Designing a minibinder against a bacterial tRNA methyltransferase

The target was a bacterial tRNA (cytidine(34)-2'-O)-methyltransferase.

Target sequence: MFNVILFQPEIPPNTGNVIRLCANTGAQLHLIRPLGFSLDDKQLRRAGLDYHEYADLRVHDDLAACRQTLPGARLFAFTTKGKQPYHEISYQAGDALLFGPETRGLPADILASLSPEQCLRLPMLPNNRSLNLSNTVAIAVFEAWRQCGFAGVDRSFR

Starting binder: LKIPPEYLRTLNKLYARLAELKAEDSLDKEEKEYQIANVERHIREFSADIIMVALLEEYEENQ

This is the structural model for those sequences.
Amino acid sequence: MFNVILFQPEIPPNTGNVIRLCANTGAQLHLIRPLGFSLDDKQLRRAGLDYHEYADLRVHDDLAACRQTLPGARLFAFTTKGKQPYHEISYQAGDALLFGPETRGLPADILASLSPEQCLRLPMLPNNRSLNLSNTVAIAVFEAWRQCGFAGVDRSFR
Amino acid sequence: LKIPPEYLRTLNKLYARLAELKAEDSLDKEEKEYQIANVERHIREFSADIIMVALLEEYEENQ
């Protein structure tokens, strides 16, 4: 199981899509406050989520608190400022994948605390825009999961 | 149509971020244009979600 960490997410439908993605892939979802929206049941149902999709999500006051619940987990930040190609990392179970707020990106002090090998980028054609948060998370989770043999998938899929 | 108040607050925050970026003097021109376009895309996408939510809630109230 991988960990997905959204740092201070701003836009409810993007987070809703990530919640559904994590429920379907078995990734553990962590949200770091402040959030740009409330997480009450009405807002989550408005995003089209069922209770079973968000029942296991975790919310933390800061990244350090989140990391304390993940002893020994490696941390990889996905950022347009990263120089490590995301697909060249050998992912393993328990890895934590960190994603920034939609309109601000990850804070510079968080990025500065990481080694260059922990700051990952997705490939883009030249002069292209960043992807929607939920697309970026989906690409990252499925690559890590593929590398781990899609552990947990129904054997008929094989 | 009645737009949920929390969604209006999120939309207002996006427009505030857009105004902040337009007033920013420390970014080079290309980076500034990229950041502005990114926020404008988020505004367009979220506005569509707002309309969809408002229409579905109105439809359900009229069942």

All structures and outcomes below were computed, and none was confirmed by experiment.

Trial 1 made H42Q/E57D in the binder's second helix. H42 lay against target I11 and E102, and E57 formed a salt bridge with target R46. Predicted affinity was essentially unchanged. Q42 kept both neighbours and added a hydrogen bond to the E102 backbone, while D57 preserved the bridge. The starting design remained the baseline.

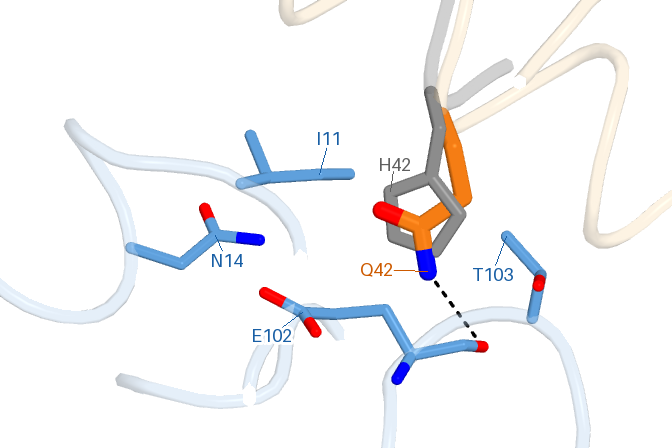
H42Q beside target I11 and E102, with the old side chain gray, the new one orange and target residues blue. In every panel, a dashed line is a polar contact in that particular model; some don't hold up in repeat predictions, and the text doesn't count them.

Trial 2 made E6R in the first helix, where E6 touched target F37 and hydrogen-bonded to S38 and Q43. The modelled interaction got much weaker. R6 lost those bonds and sat near target R46, so charge repulsion probably contributed.

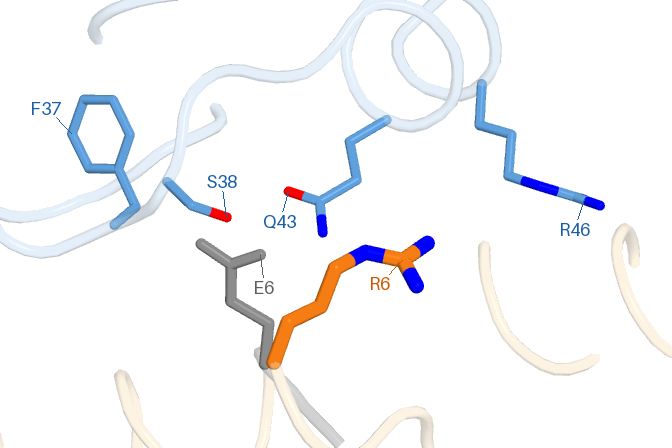
E6R with target F37, S38, Q43 and R46.

Trial 3 made R17M. In the first helix, R17 hydrogen-bonded to the target's T103 backbone and rested against R104 despite their like charges. The variant scored far below the baseline. It could not be placed reliably on the target, perhaps because methionine's side chain cannot donate that anchoring bond.

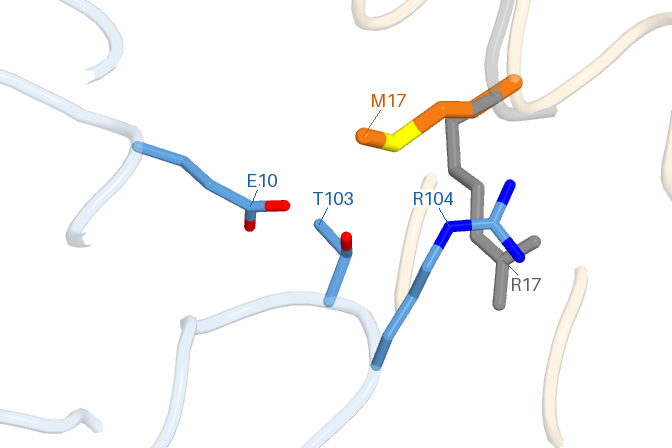
R17M with target E10, T103 and R104.

Trial 4 made Y7L, replacing a first-helix ring that leaned on target P12 and R46. Predicted affinity increased, and this became the baseline. L7 only grazed target Q43 and R46, and hydrogen bonds were lost elsewhere, so the contacts do not explain the gain.

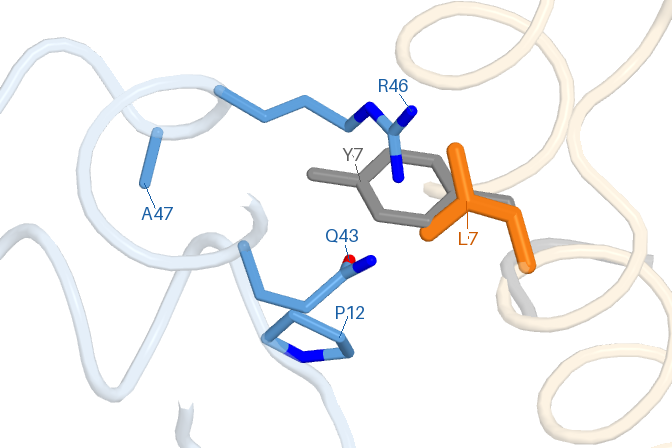
Y7L with target P12, Q43 and R46.

Trial 5 made A37D, at a second-helix position without lasting target contact. The variant scored level with the baseline and was not kept. D37 formed a salt bridge with target R129, but exposed charge pairs compete with water and may yield little.

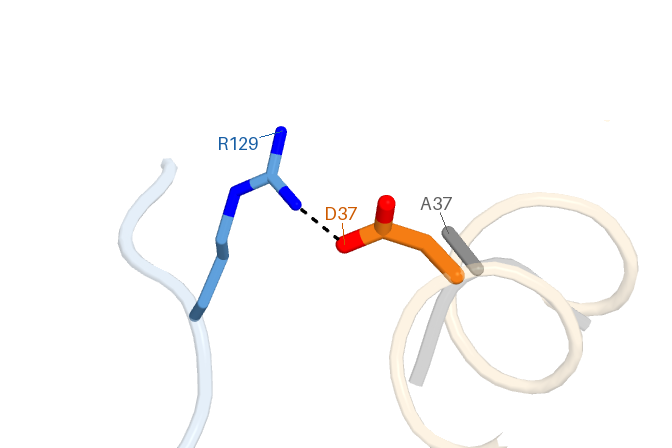
A37D with target R129.

Trial 6 made L7K, where leucine brushed target Q43 and R46. Predicted affinity decreased sharply. K7 found no stable partner, and binder P4, E6 and D49 lost packing contacts. A positive charge may be unwelcome so near target R46.

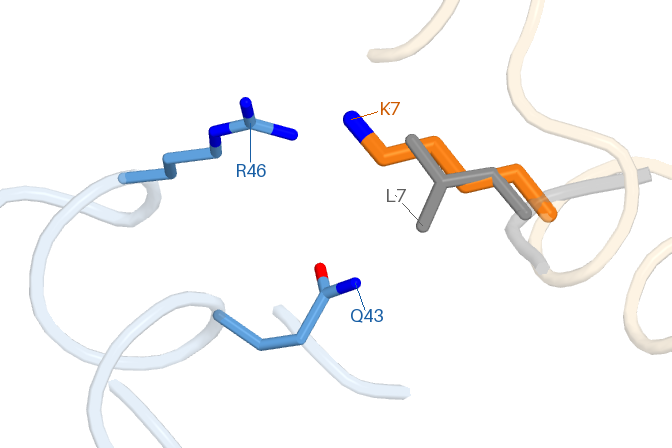
L7K with target Q43 and R46.

Trial 7 combined L7V/F46Y. L7 skimmed target Q43 and R46, while F46, in the second helix, covered target I11, P12 and P13. The modelled interaction became far weaker. V7 just reached Q43, and Y46 hydrogen-bonded to Q43 but left I11 and P12. Uncovering that nonpolar patch was plausibly costly, although either edit could have been responsible.

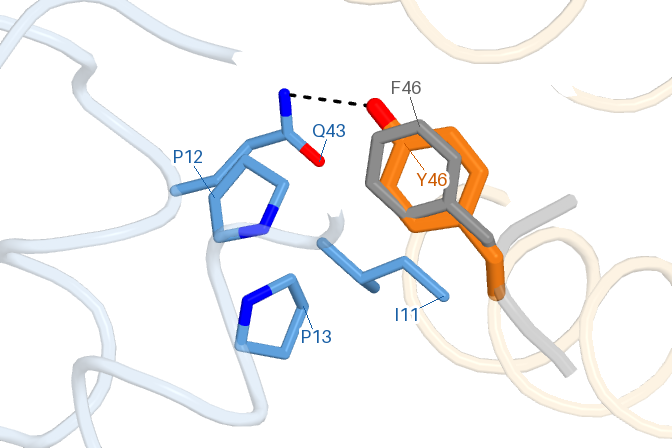
F46Y with target I11, P12, P13 and Q43.

Trial 8 combined K13D/E30V, one edit in each helix. K13 lightly touched target L35 and G36, and E30 had no regular partner. The pair scored below the baseline. Neither new residue engaged the target. Aspartate and valine both favor helices less than the residues they replaced, which may have mattered.

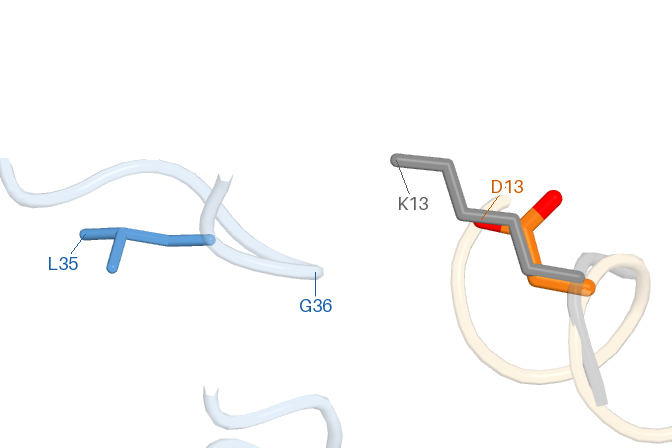
K13D with target L35 and G36.

Trial 9 made L7F, again replacing the leucine at the edge of target Q43 and R46. Predicted affinity decreased. F7 pressed against R46, as the original tyrosine had, suggesting that a ring suited this spot less well than leucine despite making more contact.

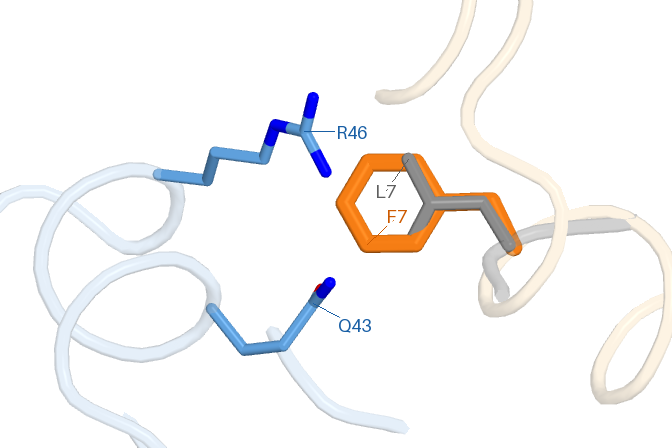
L7F with target Q43 and R46.

Trial 10 combined T10I/A37D. T10, in the first helix, hydrogen-bonded to the target's G36 backbone, and A37 had no steady partner. The modelled interaction got stronger, and both edits entered the baseline. I10 nestled against target P12 and F37, while D37 lay along target R129 and bridged to it. Since A37D alone had been neutral, isoleucine's nonpolar packing was the likelier cause, though the edits may have cooperated.

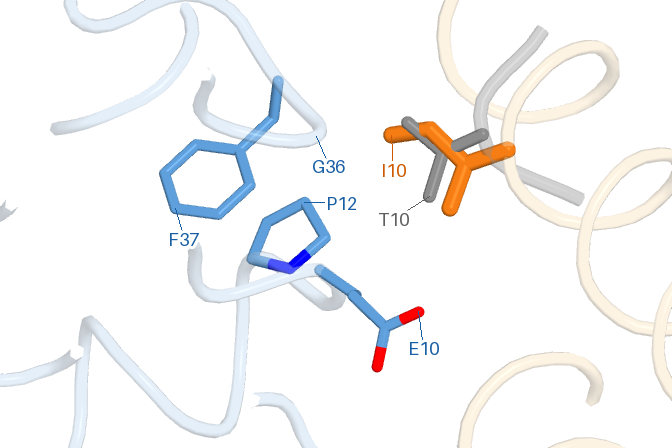
T10I with target P12, G36 and F37.

Trial 11 combined E6A/L7I. By now E6 had a hydrogen bond to target Q43 and a salt bridge to R46, while L7 still grazed both. The variant scored well below the baseline. Both new residues met target L44, A6 held Q43 through packing and a backbone hydrogen bond, and binder I10 left target F37. This end of the helix apparently shifted, but the blame cannot be divided.

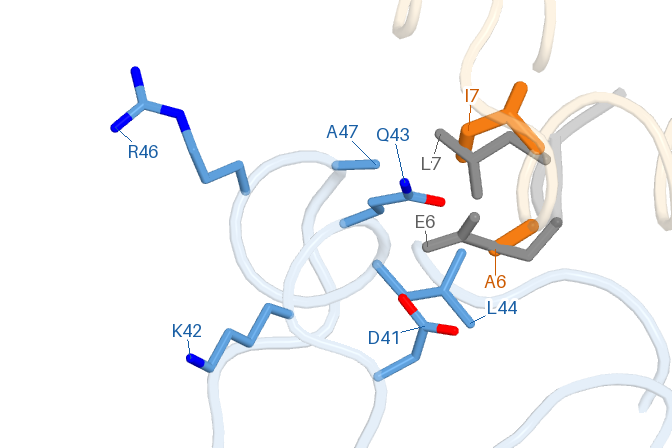
E6A/L7I with target Q43, L44 and R46.

Trial 12 combined L7Y/N38H. L7 had its light contact with target Q43 and R46, and N38, in the second helix, hydrogen-bonded to target S130 and the E102 backbone. Predicted affinity decreased. H38 kept those bonds, Y7 returned to target P12 and R46, and binder E6 lost its salt bridge. The result fit the earlier preference for leucine over rings, without clearing H38.

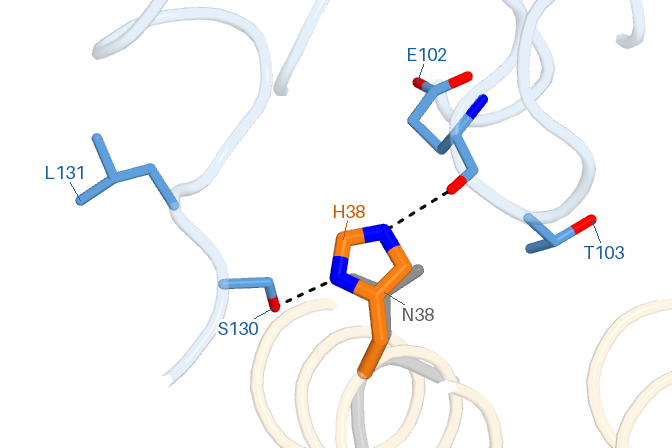
N38H with target E102, T103 and S130.

Trial 13 made H42N, where histidine sat against target I11 and E102. The variant scored above the baseline and replaced it. N42 touched only I11, but binder R41 gained a hydrogen bond to the target's S130 backbone and contact with L131. The compact amide may have let the neighbouring residues settle better.

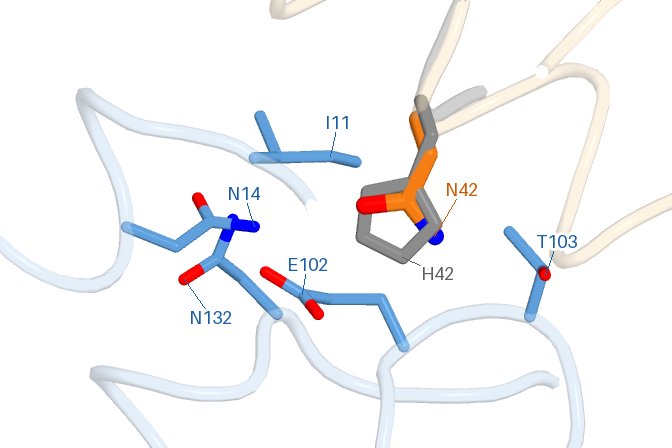
H42N with target I11, E102 and N132.

Trial 14 made E57K, reversing the charge that paired with target R46. Predicted affinity hardly moved, and the baseline stayed. K57 made no lasting contact and binder V53 came off R46, so these peripheral interactions probably contributed little.

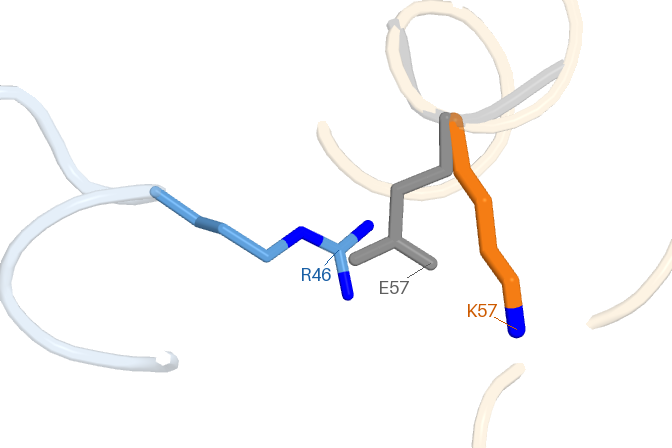
E57K with target R46.

Trial 15 made E30Q, at a position with no persistent target contact. The modelled interaction was about as strong as before, and the edit was not retained. Q30 also stayed clear of the target, so the charge here seemed unimportant.

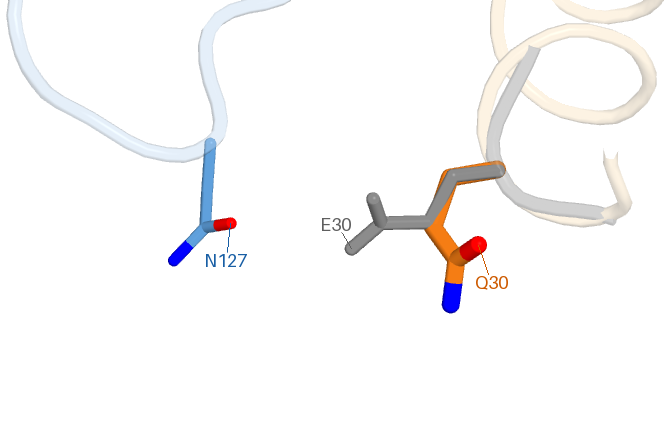
E30Q with target N127.

Trial 16 made N42T, replacing the asparagine that rested on target I11. The modelled interaction got weaker. T42 still touched I11, so the contacts offer no clear explanation. Small size was evidently not enough, and threonine's branched shape may have fitted less well.

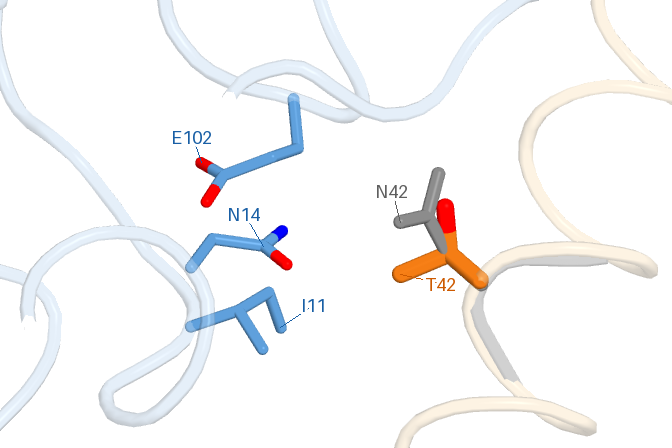
N42T with target I11, N14 and E102.

The best design overall came from trial 13. It carried Y7L/T10I/A37D/H42N, scored far above the start and had a confidently predicted interface.

Final binder: LKIPPELLRILNKLYARLAELKAEDSLDKEEKEYQIDNVERNIREFSADIIMVALLEEYEENQ

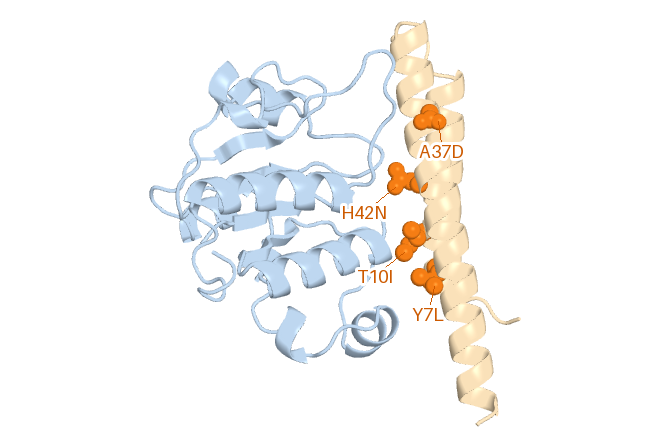
The final complex, with the target pale blue, the binder pale orange and the changed side chains as orange spheres.

The predictions favored nonpolar cover for target I11, P12, P13 and F37, supplied by binder I10, L14 and F46. Around this patch they favored polar anchors: binder E6 bonding to target Q43, and binder R17 to the target's T103 backbone. Binder N38 and R41 also bonded to the target backbone, at E102 and at S130 and L131 respectively, though neither was tested alone. Leucine did best at binder position 7, and asparagine at 42.

The predictions argued against positive charge at binder positions 6 and 7, aromatic rings at 7, methionine at 17 and threonine at 42. F46Y and K13D deserve caution, though each was tried only alongside another edit. Salt bridges from binder positions 37 and 57 made little difference on their own, and extra contacts did not reliably mean higher predicted affinity.